# Mutating a nanobody against Rpo8

The target is DNA-directed RNA polymerase subunit Rpo8, from Desulfurococcaceae.

Target sequence: MSIQLECVINGVEDLRMPKVYRVHASCGEVQLDVELHNEVIPKAMLTGKNMRVEVSREKEKCMQHYFCGQGYVVSVGKAGENQRVVISLHGFLVVLKTPSQLGLNPMDQVFIGADFE

Starting nanobody, numbered sequentially along the chain: QVQLQESGGGLVQPGGSLRLSCAASGFTFSVYIMYWVRQAPEKGLEWVSVINRRGDAPYYADSVKGRFTVSRDNAKNTLYLQMNSLKPEDAAQYYCAKSPSPFYYSPEFVRGQGTQVTVSS

The predicted pose of the binder on its target:
């Protein structure tokens, strides 16, 4: 099973941690925040403002994307009428807010694949 | 043990071309994203280019876009940088680098010894 998101980048925000930035993106009804390190994913890769994201349980699907982050679901909660899912990629957070149920549970191991256009 | 060895640097006139190579060993080259970075005297490292695992999605710094082409040959464990229309500001020690993991974690990159590119008028 995989969750596939077609996203438009709305903003990029430098964080207090050196060389780390946060991407804010809209993916239809899903709001996505993702933390990235500038030395791993240089900001220049985001100038096209389009991003494709796949959340899956399959390593091999993730490895087909430019970016592949391995991690786990930290929490699933509510934010108003939305579900809020937090995924940790070894300390770098990915946050999804959506009115839909994503079928993700705390402690699930997941892979975040991403391509930048 | 991981090894990256850059070659192909040299002295060229402005407008000239060079092709850099990076020979990789000691790891599974094809599962890593690969980078070119450079360092001019008394400056920090500058990102130049990056290419995905399959070699079909290159990205470039604005300062080199349209003049440099990154490529890789996974069968030969080699990364390349074709540099055309070289400018004096391109003069630097050029390094290839690999991410510390096939997956996104930490920025502790491994890089080679570098190869010197000199552009003189």
């Amino acid at each position: 099973m995989s969750i596939q998101l077609e996203c438009v980048i709305n903003g990029v925000e430098d964080l207090r941690m050196p060389k780390v930035y946060r991407v804010h993106a809209s993916c239809g009804e899903v709001q996505l925040d993702v933390e990235l390190h500038n030395e791993v994913i240089p900001k220049a890769m985001l100038t096209g403002k389009n991003m494709r994201v796949e959340v899956s349980r399959e390593k091999e699907k993730c490895m087909q994307h430019y970016f592949c982050g391995q991690g786990y679901v930290v929490s699933v909660g509510k934010a108003g009428e939305n579900q809020r899912v937090v995924i940790s990629l070894h300390g770098f957070l990915v946050v999804l807010k959506t009115p839909s149920q994503l079928g993700l549970n705390p402690m699930d191991q997941v892979f975040i694949g991403a391509d930048f256009e | 043990q991981v090894q990256l060895q850059e070659s192909g640097g040299g002295l060229v006139q402005p407008g000239g071309s060079l092709r850099l190579s990076c020979a990789a060993s000691g790891f599974t080259f094809s599962v890593y994203i690969m980078y070119w970075v450079r360092q001019a005297p008394e400056k920090g490292l500058e990102w130049v280019s990056v290419i995905n695992r399959r070699g079909d999605a290159p990205y470039y710094a604005d300062s080199v876009k349209g003049r440099f082409t990154v490529s890789r040959d996974n069968a030969k464990n080699t990364l390349y940088l074709q540099m055309n229309s070289l400018k004096p500001e391109d003069a630097a020690q050029y390094y290839c680098a690999k991410s510390p993991s096939p997956f996104y974690y930490s920025p502790e990159f491994v890089r080679g010894q570098g190869t010197q590119v000199t552009v003189s008028s």

All structures and outcomes here are computed predictions, unconfirmed by experiment.

## Y35L

The binder's Tyr35, in CDR1, rests against target Val40 and hydrogen-bonds to its backbone. Does mutation to leucine affect binding?

Result: It seems to, as predicted binding weakens. No reliable pose emerges, but leucine's side chain cannot make that hydrogen bond, which may explain the loss.

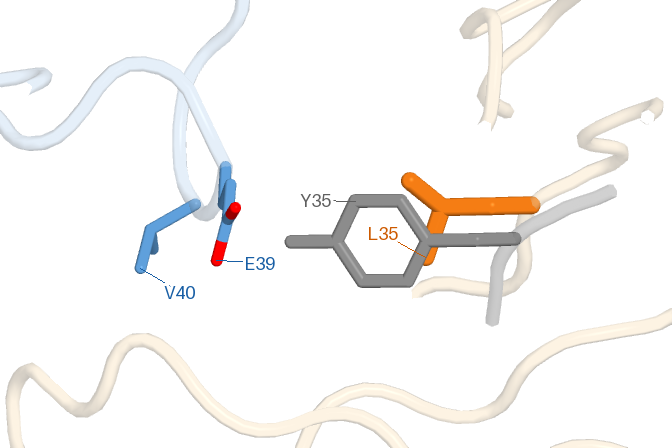
Y35L beside target Glu39 and Val40, with the old side chain gray, the new one orange and target residues blue. Dashes in these pictures mark polar contacts in a single prediction; the text goes by what most predictions agree on, which may be fewer bonds.

## Y59W

In CDR2, the binder's Tyr59 touches target Met45, Tyr66 and Phe116, and hydrogen-bonds to the Phe116 backbone. What does tryptophan do to the bound state?

Result: The modelled bound state is destabilised. The binder's placement is uncertain, so we can only suspect that the larger ring fits poorly.

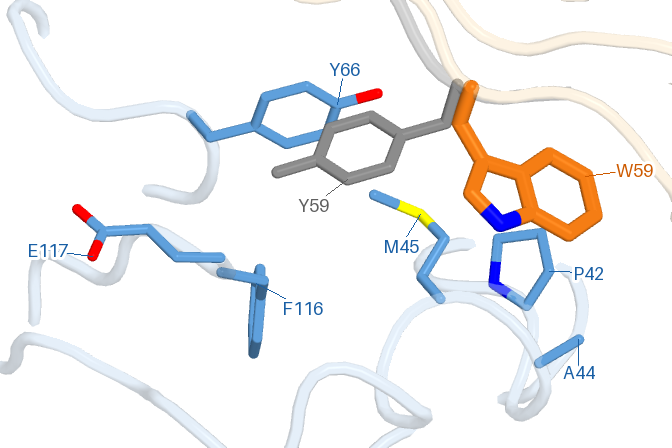
Y59W with target Met45, Tyr66, Phe116 and their neighbours.

## I33P

The binder's Ile33, in CDR1, lies against target Tyr66. Would proline make a stronger or a weaker candidate?

Result: Weaker, by prediction, with no dependable pose. Proline restricts the backbone and removes its amide hydrogen, so it may distort CDR1.

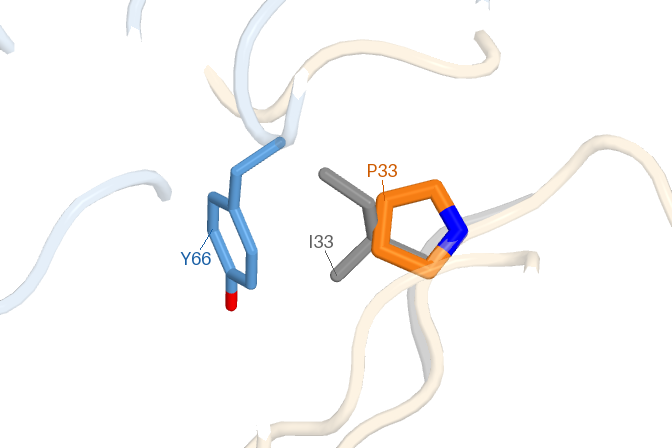
I33P near target Tyr66, with the variant laid onto the earlier design's pose.

## Y35M

Methionine now replaces the binder's Tyr35, which contacts target Val40 and bonds to its backbone. Does this impair binding?

Result: Yes, predicted binding is impaired, and the pose is unresolved. Like leucine, methionine is hydrophobic but lacks the ring and hydroxyl, suggesting that one or both matter. The start remains our working design.

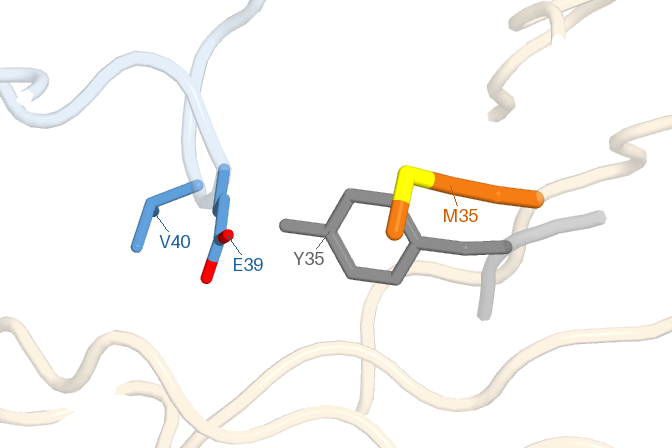
Y35M beside target Glu39 and Val40.

## A57K

The binder's Ala57, in CDR2, touches target Tyr66. Is lysine here a gain or a loss?

Result: A large predicted gain, and this variant becomes the working design. Lys57 keeps the Tyr66 contact, hydrogen-bonds to that residue through its own backbone, and forms a salt bridge with target Glu117. The likely advantage is a long, positive side chain that reaches a negative charge at the target's C-terminus.

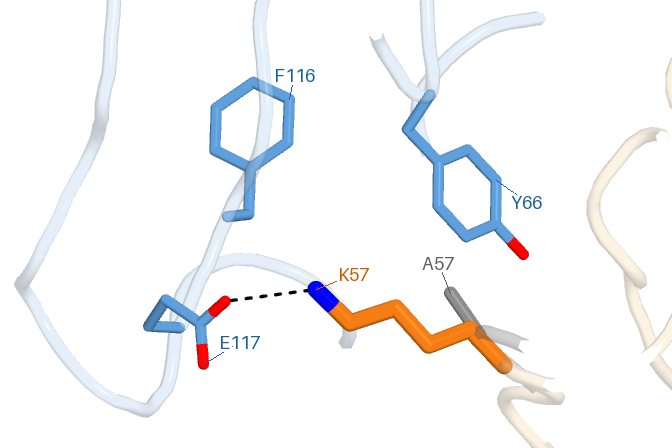
A57K with target Tyr66, Phe116 and Glu117.

## V31N

In the working design, CDR1's Val31 sits against target Met63. Does asparagine change how well the binder binds?

Result: Apparently so, since modelled binding weakens. Asn31 still touches Met63, and binder Tyr105 even gains contact with target Phe92 and a hydrogen bond to the His37 backbone. The contacts do not explain the loss, though a polar amide may suit methionine less well.

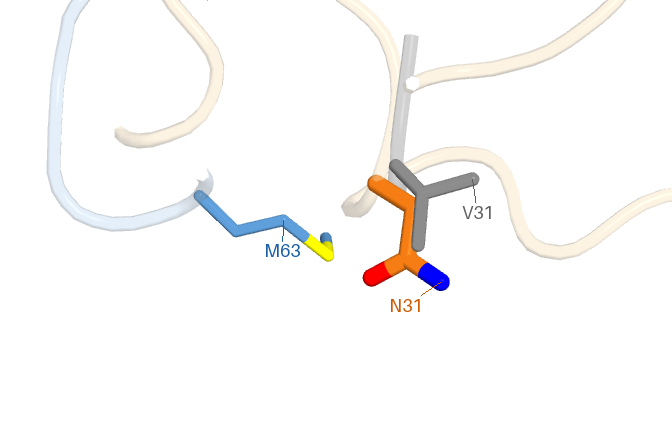
V31N beside target Met63.

## V50Y

The binder's Val50, in CDR2, meets target Met45. How would you characterise the effect of tyrosine on the bound state?

Result: The predicted complex is greatly destabilised. There is no trustworthy pose to inspect, but a bulky ring may not fit where compact valine does.

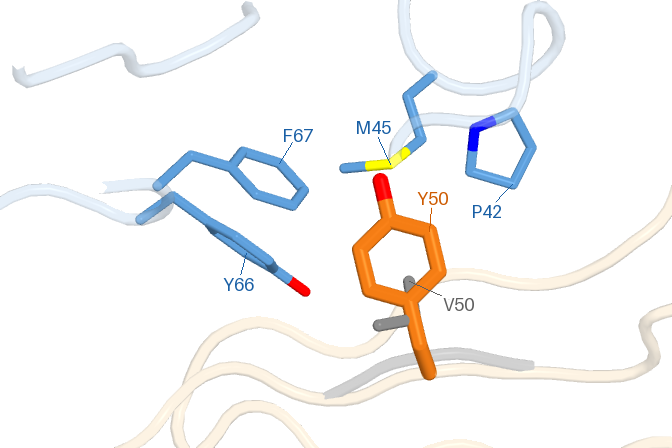
V50Y laid onto the earlier design's pose, with target Pro42, Met45, Tyr66 and Phe67.

## P58F

The binder's Pro58, in CDR2, makes no consistent contact with the target. Is the phenylalanine variant a stronger or a weaker candidate?

Result: Much weaker in the prediction, which settles on no clear pose. Proline may shape the backbone that presents its binder neighbours, Lys57 and Tyr59, to the target.

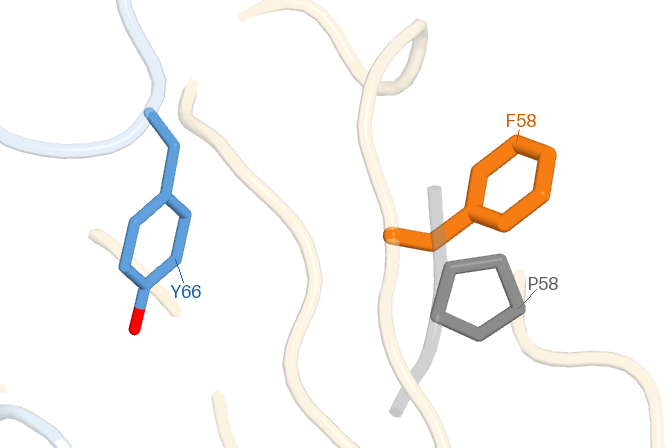
P58F near target Tyr66.

## Y104N

In the starting design, CDR3's Tyr104 lies among target Leu36, His37, Val40, Phe67 and Phe92, but in the working design it leans on target His90 instead. Does asparagine impair binding?

Result: No, predicted binding is about the same, and we keep the working design. Asn104 touches target Val40 and Phe67 and hydrogen-bonds to the backbones of Tyr66 and Cys68. Neighbouring contacts shift too, so the loop may compensate by rearranging.

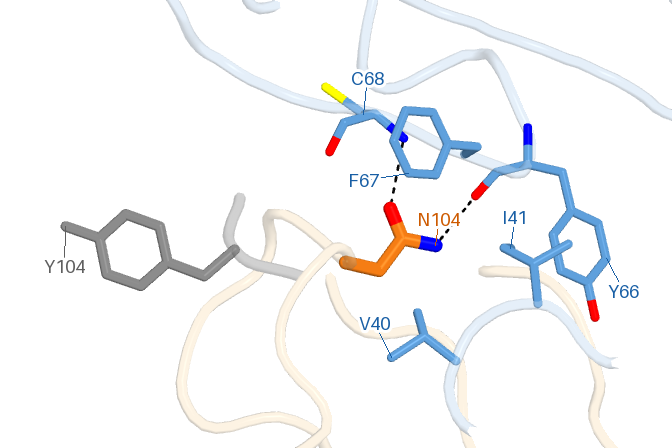
Y104N with target Val40, Tyr66, Phe67 and Cys68, the old binder laid onto the new pose.

## Y59V

The binder's Tyr59 now rests on target Met45 and Tyr66, still bonding to the Phe116 backbone. Would you call valine a gain or a loss?

Result: A large loss in computed binding. Val59 touches target Ala44 and Met45 but gives up Tyr66 and the hydrogen bond. It is probably too short to cover this surface.

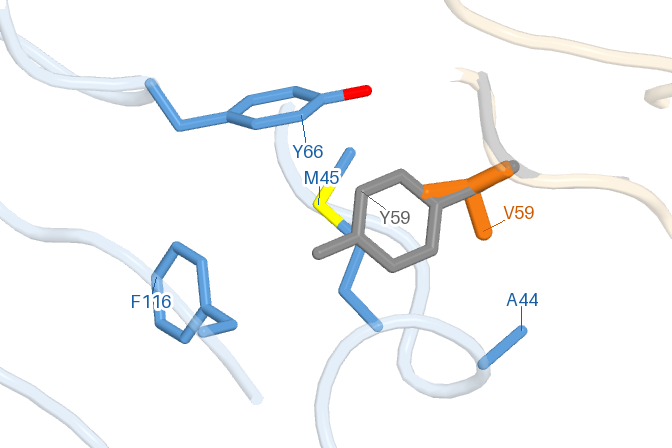
Y59V with target Ala44, Met45, Tyr66 and Phe116.

## Y59F

Phenylalanine keeps the ring of binder Tyr59, which meets target Met45 and Tyr66, and drops the hydroxyl that bonds to target Phe116. Does that affect binding?

Result: It seems to, as predicted binding improves, and A57K/Y59F becomes the working design. Phe59 retains both ring contacts. Binder Tyr105 gains contact with target Phe92 and a bond to the His37 backbone, while binder Pro102 takes over target Met63 from binder Phe103. Taken with tryptophan and valine, this suggests that a single ring fits best and the hydroxyl is dispensable.

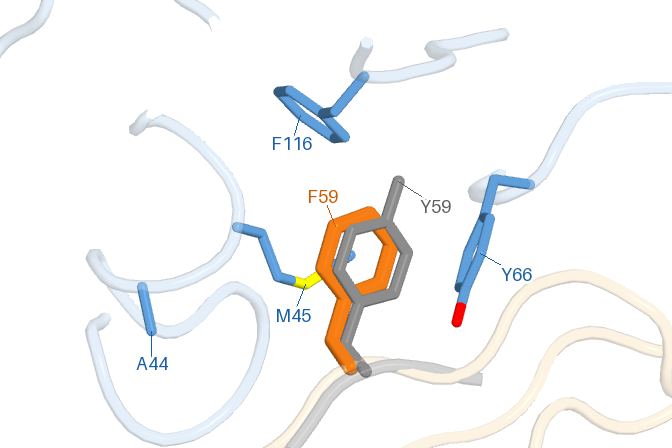
Y59F with target Ala44, Met45, Tyr66 and Phe116.

## F103S

The binder's Phe103, in CDR3, nestles among target Lys59, Cys68, Gln70 and Phe111, sharing a backbone hydrogen bond with Gln70. What does serine do to the bound state?

Result: The modelled bound state is strongly destabilised. Ser103 keeps only target Lys59, and binder Tyr104, Tyr105 and Pro107 also lose contacts. The ring probably anchors the surrounding loop.

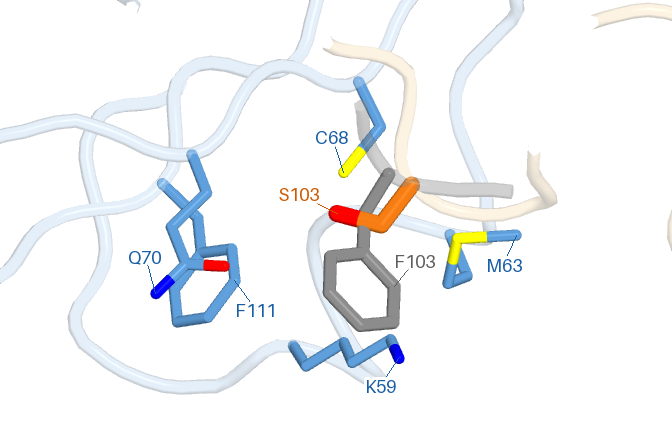
F103S with target Lys59, Met63, Cys68, Gln70 and Phe111.

## S106V

The binder's Ser106, in CDR3, only grazes target Val40. Would valine give a stronger or a weaker candidate?

Result: Weaker, the prediction suggests. Val106 finds no lasting contact, and binder Tyr105 loses target Ile41, although other loop contacts appear. A branched side chain may alter the loop's shape unfavorably.

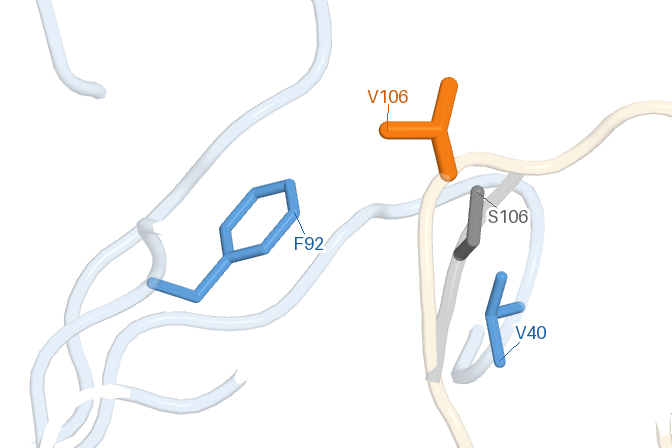
S106V near target Val40 and Phe92.

## R53N

The binder's Arg53, in CDR2, lies along target Met63 and hydrogen-bonds to the backbones of His65 and Tyr66. Does asparagine impair binding?

Result: Yes, predicted binding is severely impaired, and the binder cannot be placed with confidence. Asparagine can donate hydrogen bonds too, but probably lacks the reach.

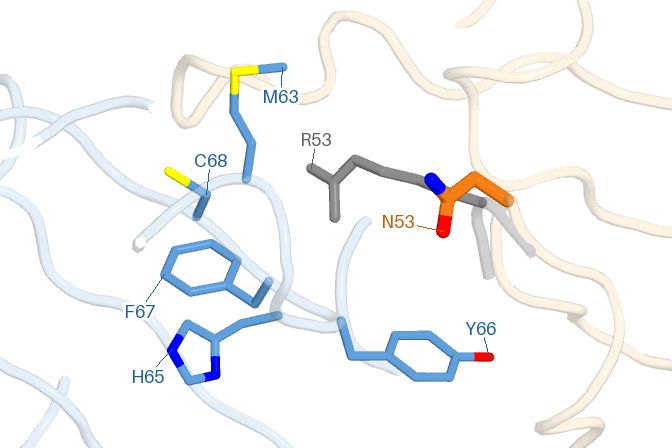
R53N with target Met63, His65, Tyr66 and their neighbours.

## F103G

Glycine removes the side chain that binder Phe103 sets against target Lys59, Cys68, Gln70 and Phe111. Is that a gain or a loss?

Result: A large predicted loss. Gly103 merely brushes target Cys68, Gly69, Gln70 and His90, and binder Tyr105 loses target Leu36. Lost packing and a more flexible loop may both contribute.

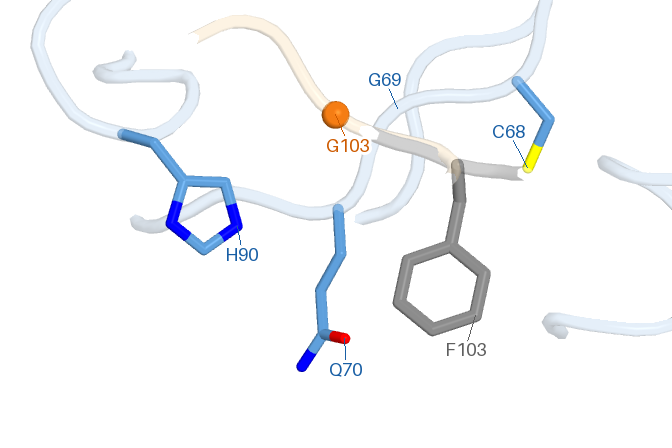
F103G with target Cys68, Gly69, Gln70 and His90, the old binder laid onto the new pose.

## F103Q

Glutamine puts a long polar side chain where binder Phe103 meets target Lys59, Cys68, Gln70 and Phe111. Does binding change?

Result: It seems to, with computed binding weakening sharply. Gln103 only skims target Gly69 and Gln70, and binder Tyr105 and Pro107 lose contacts. Together with serine and glycine, this points to a need for hydrophobic bulk.

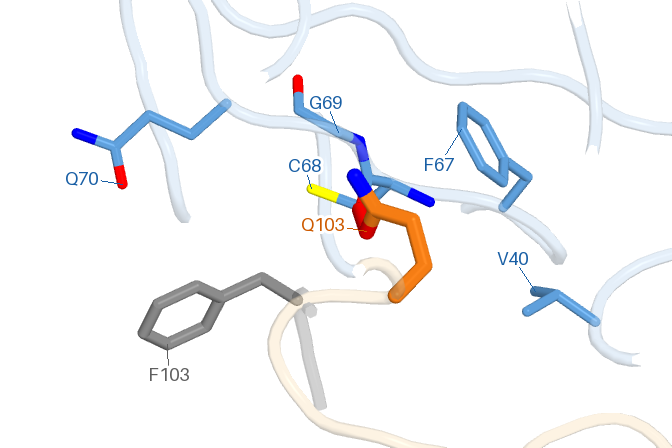
F103Q with target Phe67, Cys68, Gly69 and Gln70, the old binder laid onto the new pose.

## Y104A

Alanine trims binder Tyr104, which touches target His90, to a methyl group. How would you describe the impact on the bound state?

Result: The predicted stability is essentially unaltered, and the working design stays. Ala104 touches target Phe67 and pairs its backbone with that of Cys68, as asparagine does. That bond needs no particular side chain, which may explain the tolerance.

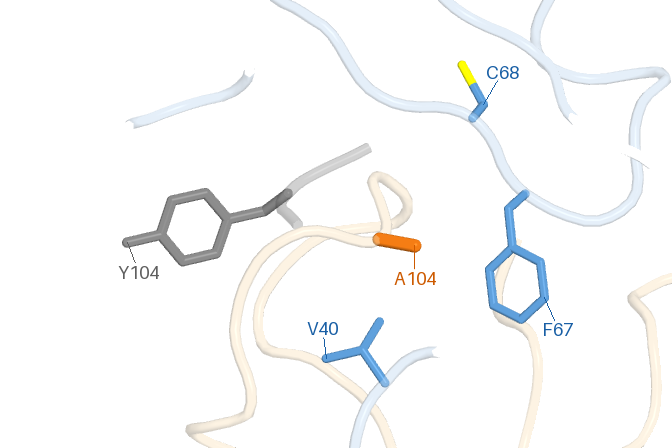
Y104A with target Val40, Phe67 and Cys68, the old binder laid onto the new pose.

## V50M

Methionine is longer and more flexible than binder Val50, which contacts target Met45. Is this variant a stronger or a weaker candidate?

Result: Far weaker, by prediction. Met50 reaches target Pro42 and Tyr66 as well as Met45, while binder Pro107 loses target Val40. As with tyrosine, extra bulk may crowd the interface, so added contacts need not mean a better fit.

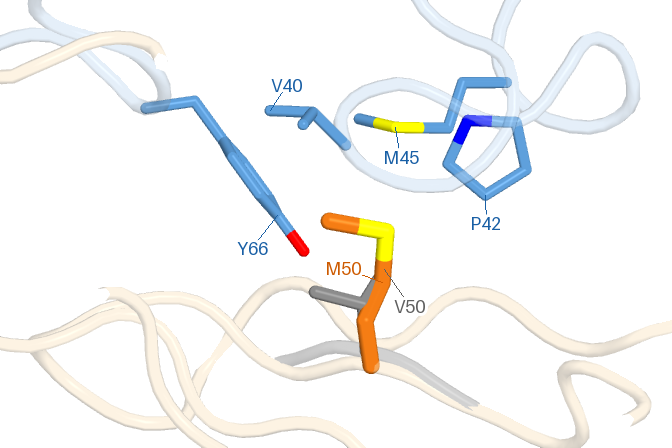
V50M with target Val40, Pro42, Met45 and Tyr66.

## What does this target want from a binder?

The best design overall is A57K/Y59F. It is predicted to bind far better than the start, with moderate confidence in the modelled interface.

Final sequence: QVQLQESGGGLVQPGGSLRLSCAASGFTFSVYIMYWVRQAPEKGLEWVSVINRRGDKPFYADSVKGRFTVSRDNAKNTLYLQMNSLKPEDAAQYYCAKSPSPFYYSPEFVRGQGTQVTVSS

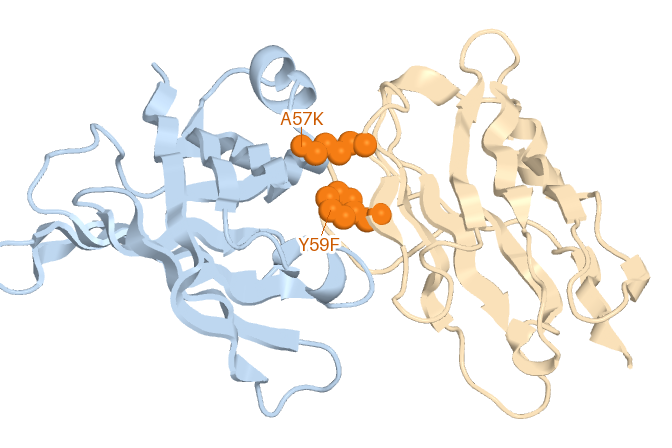
The final complex, with the target pale blue, the binder pale orange and the A57K/Y59F side chains as orange spheres.

In the binder's CDR2, the predictions favor long, positive side chains at two places: Arg53 for the target backbone at His65 and Tyr66, and Lys57 for target Glu117. Around target Met45 they favor a close fit, with the binder's compact Val50 and single-ringed Phe59.

In CDR1, they favor Val31 against target Met63, Ile33 against target Tyr66 and Phe67, and Tyr35 bonding to the backbone of target Val40. In CDR3, they favor a large hydrophobic ring at 103, whereas 104 tolerates smaller residues. Binder Tyr105 also covers a hydrophobic target patch that includes Leu36, Ile41 and Phe92, though no variant tests it.

The predictions argue against enlarging binder position 50, shortening 53, putting proline at 33, or removing the ring at 35, 59 or 103. They also favor keeping the binder's Pro58 and Ser106, which make little or no contact themselves but may hold their neighbours in place.